The binder covered a largely helical surface of the target, a DUF3489 domain-containing protein from Hyphomicrobiales. This surface combined aromatic side chains, small glycine and serine residues, and several lysines and arginines.

Target sequence: MGKKPTKPTKPRIVRRSAPRAAKKVPALQSKTTKQDQVLALLRRQDGASIDEIVAATDWQPHSARGFLSGAVKKRLGIDVISEKGEDGIRRYHVAALKS

Starting binder, a three-helix minibinder of 79 residues: SEELKEEVVDEIYERGWDLLEEYASMPESPEAFDYFFERLHRIANRIFDRYEDKITDEEDKEDIWRRVLERFDEELARR

The two are predicted to dock like this:
């Protein structure tokens, strides 16, 4: 059927006063974004486990995993690979980009 | 259970639509995306809590979350 949601957004414009919030970025993001922190972890030589990503972001584990498989690859164009270590811990890191 | 997962994907997508509109109106930046993602995953987890007796598998939650992110990426690309 259609790829759009069953309800378009335009009829719901009143449910949020947020139109003005578009200019306001929360102060919690003024230091380093969680996205930036995750990418920095992934760029480390050893990469990062889900536990490390969760600790840095305070996300749920499934949220972190979905971010890596869904948003990072598609939105940022960054390939993420993972390897399971001998200790059984899966670590994620960015694939090398062409120089 | 696939039908239930799709229902949950649709619900999160609907609930996050106003947030998507807000994000789409912002200048593109890492800070704006972080704002969007932070709030979206909280919406998703609230909905997962409502389905906790039906969708208990972390793999299912991860799959649903990934599908939601994918749909929002597609919508943003059309804008």
């Amino acid at each position: 059927m259609g790829k759009k949601p069953t309800k378009p957004t335009k009829p719901r414009i009143v449910r949020r006063s947020a139109p003005r919030a578009a200019k306001k970025v929360p102060a919690l993001q003024s230091k380093t974004t969680k996205q930036d922190q995750v990418l920095a972890l992934l760029r480390r030589q050893d990469g990062a486990s889900i536990d490390e990503i969760v600790a840095a972001t305070d996300w749920q584990p499934h949220s972190a995993r979905g971010f890596l498989s869904g948003a990072v690859k598609k939105r940022l164009g960054i390939d993420v690979i993972s390897e399971k270590g001998e200790d059984g811990i899966r670590r994620y890191h960015v694939a090398a980009l062409k120089s | 259970s696939e039908e239930l997962k799709e229902e949950v994907v649709d619900e999160i997508y609907e609930r996050g639509w106003d947030l998507l509109e807000e994000y789409a109106s912002m200048p593109e930046s890492p800070e704006a995306f972080d704002y969007f993602f932070e709030r979206l995953h909280r919406i998703a987890n609230r909905i997962f809590d409502r389905y906790e007796d039906k969708i208990t598998d972390e793999e299912d939650k991860e799959d649903i979350w990934r599908r939601v992110l994918e749909r929002f990426d597609e919508e943003l690309a059309r804008r």

The binder initially engaged mainly through helices 2 and 3, meeting target T33 to Q35 and the stretch from target W59 to R75. All structures and outcomes were computed, not measured, with each effect judged by comparing the scores of predicted interfaces. Every change was made in the binder, on the running best at the time.

## Trial 1

In L19->Q + A32->W + E62->D + D73->T, the main contact at stake was that of E62, which lay against target H62 and R65. D73 grazed target K74 and R75, while L19 and A32 had no lasting contacts.

The variant scored below the starting design. It could not be placed reliably on the target, so the cause remained unresolved.

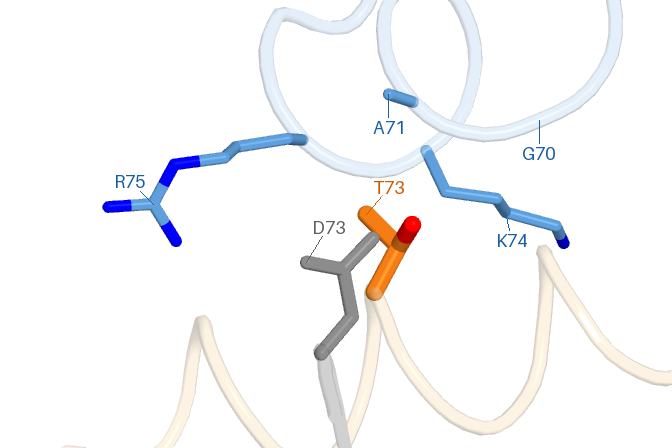
D73->T beside target G70, A71, K74 and R75, with the old side chain gray, the new one orange and target residues blue. Each close-up shows one of several predicted models, with close polar atoms joined by dashes; the discussion ignores those that don't recur across predictions.

## Trial 2

This trial combined E14->R + D34->A + H41->N + R66->K. D34 had touched target T33 and K34 and hydrogen-bonded to the backbone of target K34 and Q35. H41 rested on target W59, R66 brushed target S69, and E14 had no regular partner.

Predicted binding was stronger, and the variant became the running best. In a shifted pose, A34 lay against target T33 and Q35, N41 hydrogen-bonded to target S63, and binder P30 and E58 gained hydrogen bonds to target Q35 and H62, respectively. R14 and K66 made no steady contact. Smaller side chains at 34 and 41 may have improved the fit, although neither change was isolated.

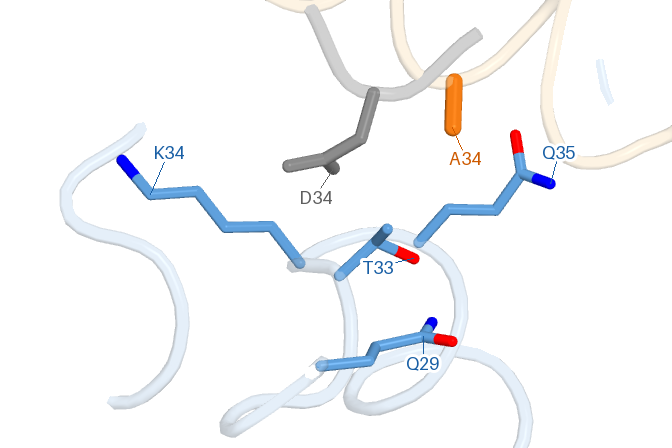
D34->A with target Q29, T33, K34 and Q35.

## Trial 3

Before E28->M + F48->L + E62->I + L76->K, E28 formed a salt bridge with target R75, which L76 also grazed. F48 contacted target H62, and E62 target R65.

Predicted affinity fell. L48 and I62 still touched the target, but M28 and K76 did not, and binder E38 lost its salt bridge to target K34. Removing two acids facing a basic surface was a plausible cost.

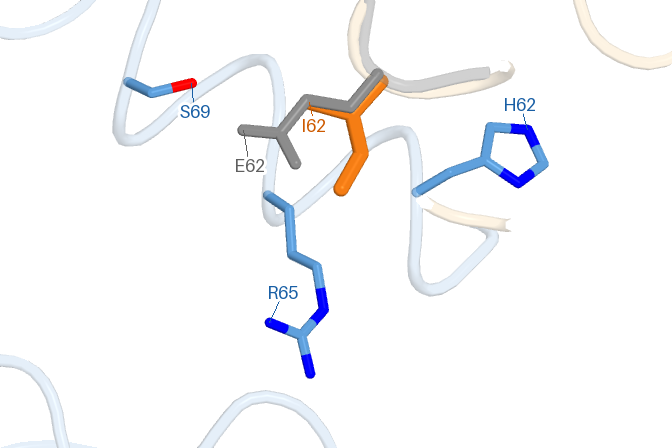
E62->I near target H62, R65 and S69, with the old binder laid onto the new pose.

## Trial 4

A34->E + N45->D + F48->L altered helix 2, where A34 met target T33 and Q35, N45 skimmed target Q60 and H62, and F48 leaned on that histidine.

The design was inferior by the score and had no dependable pose. Glutamate may have crowded the site of A34, but the three effects could not be separated.

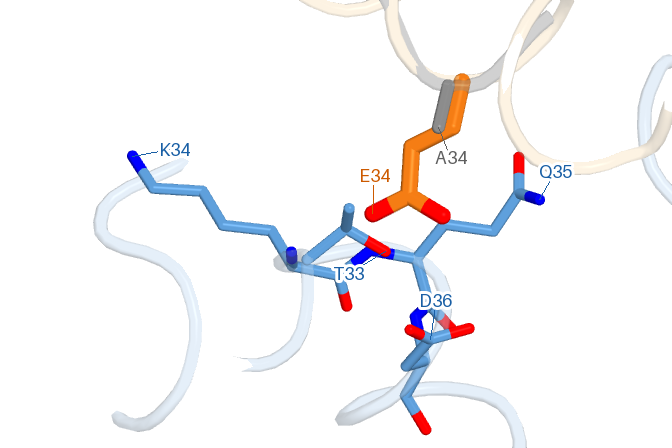
A34->E laid onto the earlier pose, beside target T33, K34, Q35 and D36.

## Trial 5

The changes were F33->N + A34->S + E38->K. F33 had nestled against target F67, A71 and R75, and A34 against target T33 and Q35. E38 had paired with target K34 and hydrogen-bonded to target W59.

Predicted binding was much weaker, and no reliable complex emerged. Likely contributors were the loss of an aromatic ring and the placement of a lysine opposite target K34.

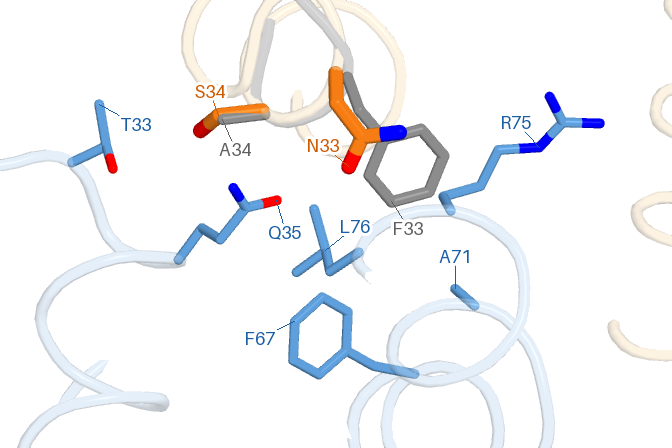
F33->N + A34->S laid onto the earlier pose, with target T33, Q35, F67 and R75.

## Trial 6

The single change E58->R replaced a glutamate that hydrogen-bonded to the backbone and side chain of target H62.

It was predicted to be damaging. The binder adopted a different pose, in which R58 had no lasting partner. A positive charge may have been unwelcome so near target R65.

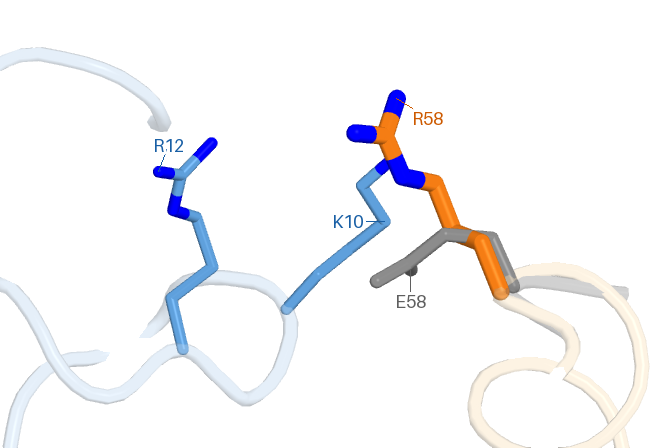
E58->R with target K10 and R12, the old binder laid onto the new pose.

## Trial 7

A44->V enlarged a helix 2 residue that had no consistent contact with the target.

The variant scored above the running best and replaced it. V44 also stayed off the target, but binder F33 reached target L76, N45 bonded to target S63, and E62 met target H62. Binder E38 lost its salt bridge and E58 its hydrogen bonds. The benefit was presumably indirect, perhaps through altered packing of the binder's helices.

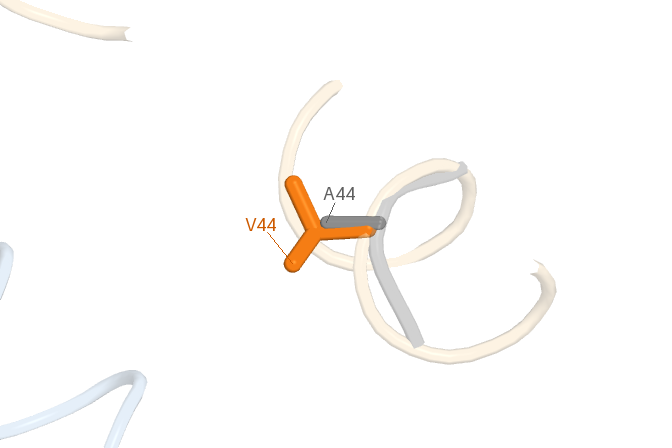
A44->V, the old binder laid onto the new pose, with no target residue close enough to draw.

## Trial 8

A34->V added two methyl groups to the alanine lying against target T33 and Q35.

Predicted affinity fell sharply. V34 retained only target Q35. The hydrogen bonds from binder P30 to target Q35 and from binder N45 to target S63 disappeared, as did the salt bridge from binder E28 to target R75. A side chain branching so near the backbone probably fitted this close approach poorly.

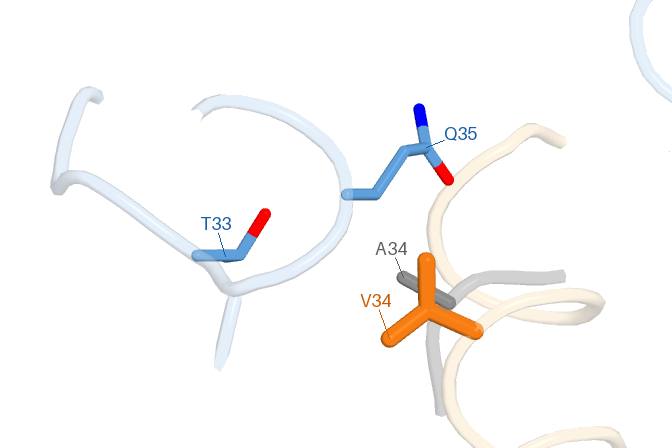
A34->V beside target T33 and Q35.

## Trial 9

In D18->Y + F48->H + W65->L + L69->H, both replaced aromatics had contacted target H62, with W65 also hydrogen-bonding to it and touching target S63. L69 lightly met target G66, and D18 had no steady partner.

The variant scored far below the running best, and its placement was uncertain. Loss of the large rings around target H62 was a reasonable, though unisolated, explanation.

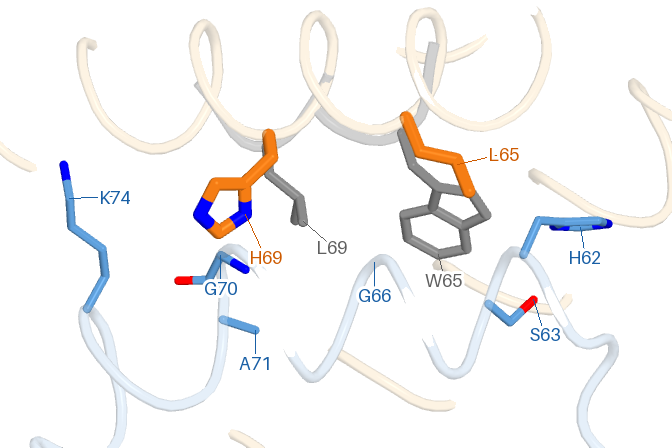
W65->L + L69->H laid onto the earlier pose, near target H62, S63, G66 and G70.

## Trial 10

Next came S25->D + P30->F + N41->H + W65->Y. The P30 backbone had hydrogen-bonded to target Q35, N41 to target S63, and W65 to target H62, whereas S25 was unengaged.

The set was predicted to be severely damaging and gave no trustworthy pose. Disturbing three hydrogen-bonding sites together may have unseated the binder.

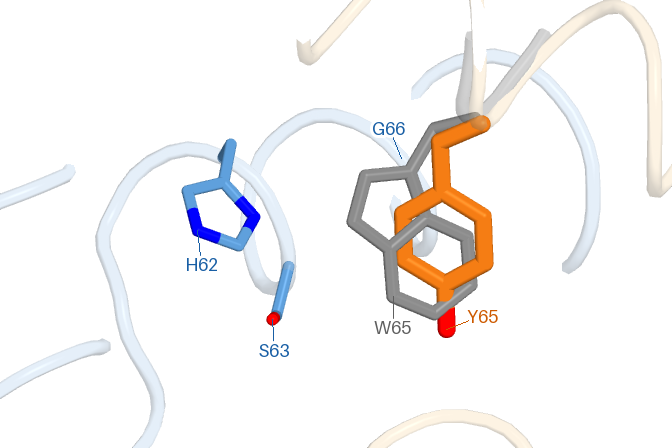
W65->Y laid onto the earlier pose, with target H62, S63 and G66.

## Trial 11

Y35->W exchanged aromatics at a helix 2 position that then had no stable target contact.

The score was essentially unchanged, and the running best stayed. W35 reached target P26, while binder F33 left target L76 and binder E62 left target H62. The gain and losses may have cancelled.

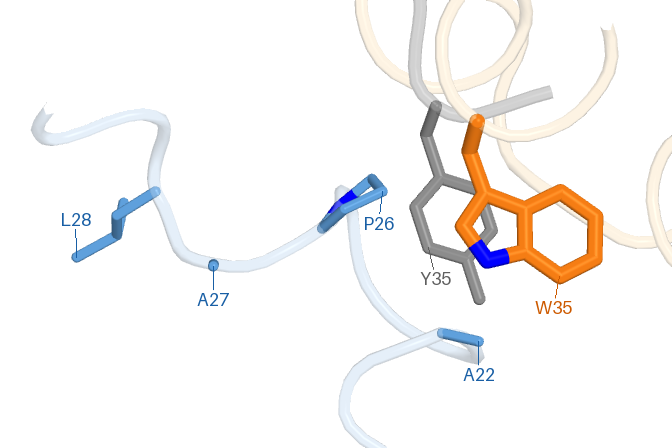
Y35->W with target A22, P26, A27 and L28.

## Trial 12

E31->D shortened a helix 2 acid that lacked a regular target partner in the running best.

The change was predicted to be tolerated but neutral, and it was not kept. D31 was likewise unengaged and preserved the charge, which probably explained the result.

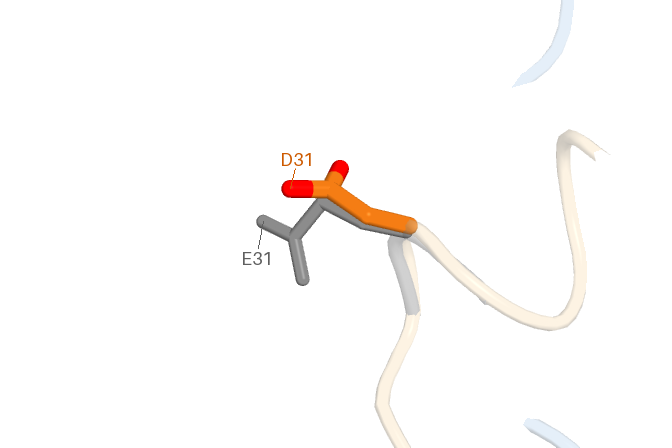
E31->D, the old binder laid onto the new pose, with no target residue near enough to show.

## Trial 13

E21->F + S25->A + F48->I + D73->M replaced two helix 1 residues without steady contacts, the F48 ring on target H62, and the D73 carboxylate paired with target R75.

The design was greatly inferior by the score, with no reliable pose. Losing the ring, the salt bridge or both could have been responsible.

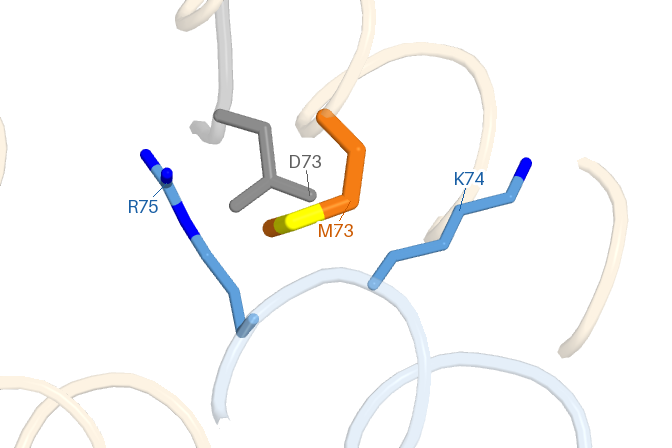
D73->M beside target K74 and R75.

## Trial 14

F37->M changed a helix 2 residue seated against target W59 and F67.

Predicted binding was far weaker, and the binder could no longer be placed with confidence. Because the change stood alone, it suggested that this aromatic patch needed a flat, rigid ring, which flexible methionine could not replace despite being hydrophobic.

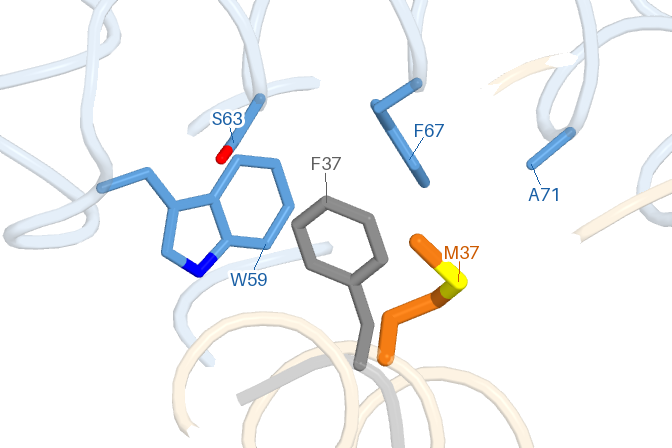
F37->M among target W59, S63, F67 and A71.

## Trial 15

E58->L + E59->D + E70->D altered three helix 3 glutamates. E58 by then only brushed target H62, and the others had no persistent contact.

Predicted affinity rose greatly, giving a new running best. L58 settled against target P61, H62 and R65, while D59 formed a salt bridge with target R65 and D70 with target K74. Binder Y23 and E62 gained hydrogen bonds to target R75 and S69, respectively, although binder F33 left target F67. Leucine probably supplied nonpolar packing while the shorter acids placed their charges better, but this trial did not separate the contributions.

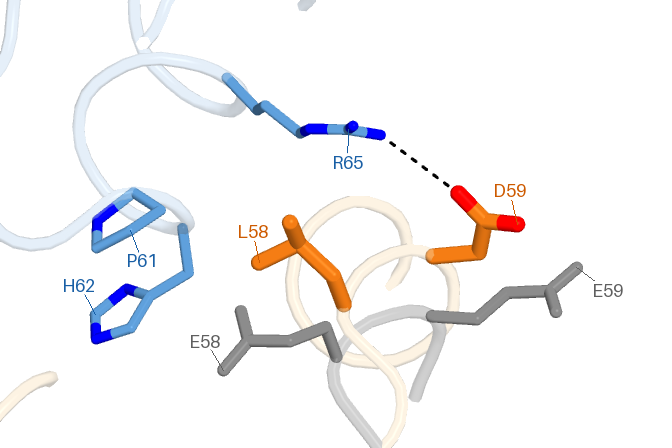
E58->L + E59->D with target P61, H62 and R65.

## Trial 16

E62->D shortened an acid that lay along target R65, formed a salt bridge with it and hydrogen-bonded to target S69.

The variant scored below the running best. D62 held target R65 but not S69, and binder Y23, L58 and K66 lost contacts with target R75, P61 and S69, respectively. Glutamate's extra reach apparently mattered beyond its charge.

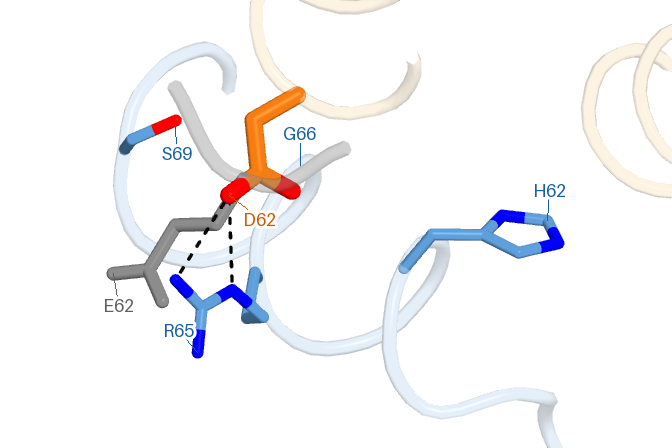
D62 replacing E62 near target H62, R65, G66 and S69.

## Trial 17

In I55->L + L58->E + K61->I, the loop residue I55 had been unengaged. L58 had covered target P61, H62 and R65, and K61 had touched target H62.

Predicted affinity fell steeply. L55 stayed unengaged and I61 still met the histidine, but E58 only grazed target R65, and binder E62 lost its hold on that arginine. This pointed to leucine's packing as important, without excluding the other changes.

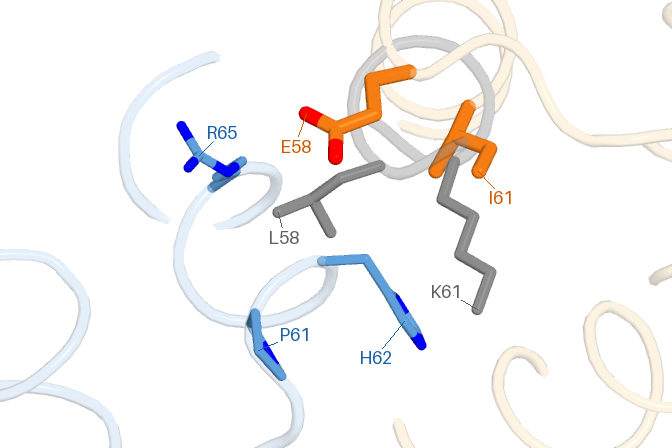
L58->E + K61->I beside target P61, H62 and R65.

## Trial 18

D59->Q put a neutral amide in place of an acid paired with target R65.

Predicted binding was weaker. Q59 made no lasting contact, and binder Y23 and K66 lost target R75 and S69, respectively. The salt bridge therefore seemed useful, and since glutamate had not formed it earlier, both charge and length may have counted.

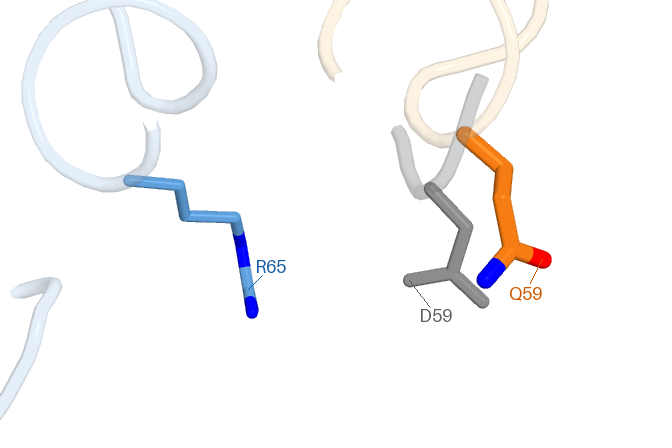
D59->Q with target R65.

## Final design and target preferences

The best design came from trial 15 and carried E14->R + D34->A + H41->N + A44->V + E58->L + E59->D + R66->K + E70->D. It scored far above the starting design, and its interface was predicted with confidence.

Final sequence: SEELKEEVVDEIYRRGWDLLEEYASMPESPEAFAYFFERLNRIVNRIFDRYEDKITDLDDKEDIWKRVLDRFDEELARR

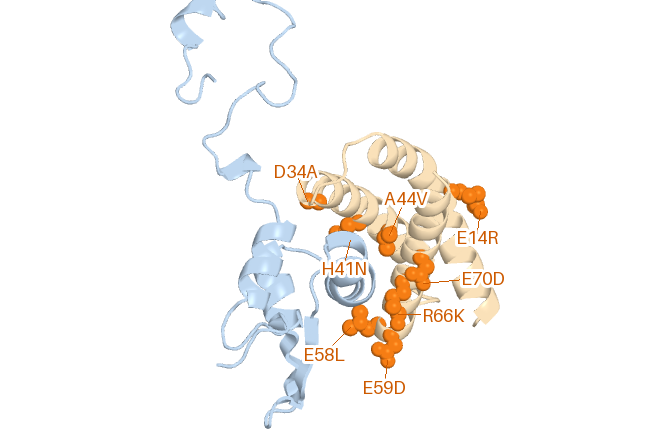
The final complex, with the target pale blue, the binder pale orange and side chains that differ from the start as orange spheres.

The predictions favored a nonpolar core, with binder F37 on target W59 and F67, binder F33 on target A71, R75 and L76, and binder F48, L58 and W65 around target H62. Of these, only F37 was replaced alone. They also favored a small alanine at binder position 34, while the benefit of V44 appeared indirect. Binder E38, N41 and N45 supplied hydrogen bonds to target W59, S63 and H62, respectively.

Around this core, the predictions favored acids of suitable length facing the target's basic residues: binder D59 and E62 for target R65, and binder D70 and D73 for target K74 and R75. They disfavored valine at binder position 34, methionine at 37, arginine at 58, a neutral amide at 59, a shorter acid at 62, and combinations that replaced the core aromatics.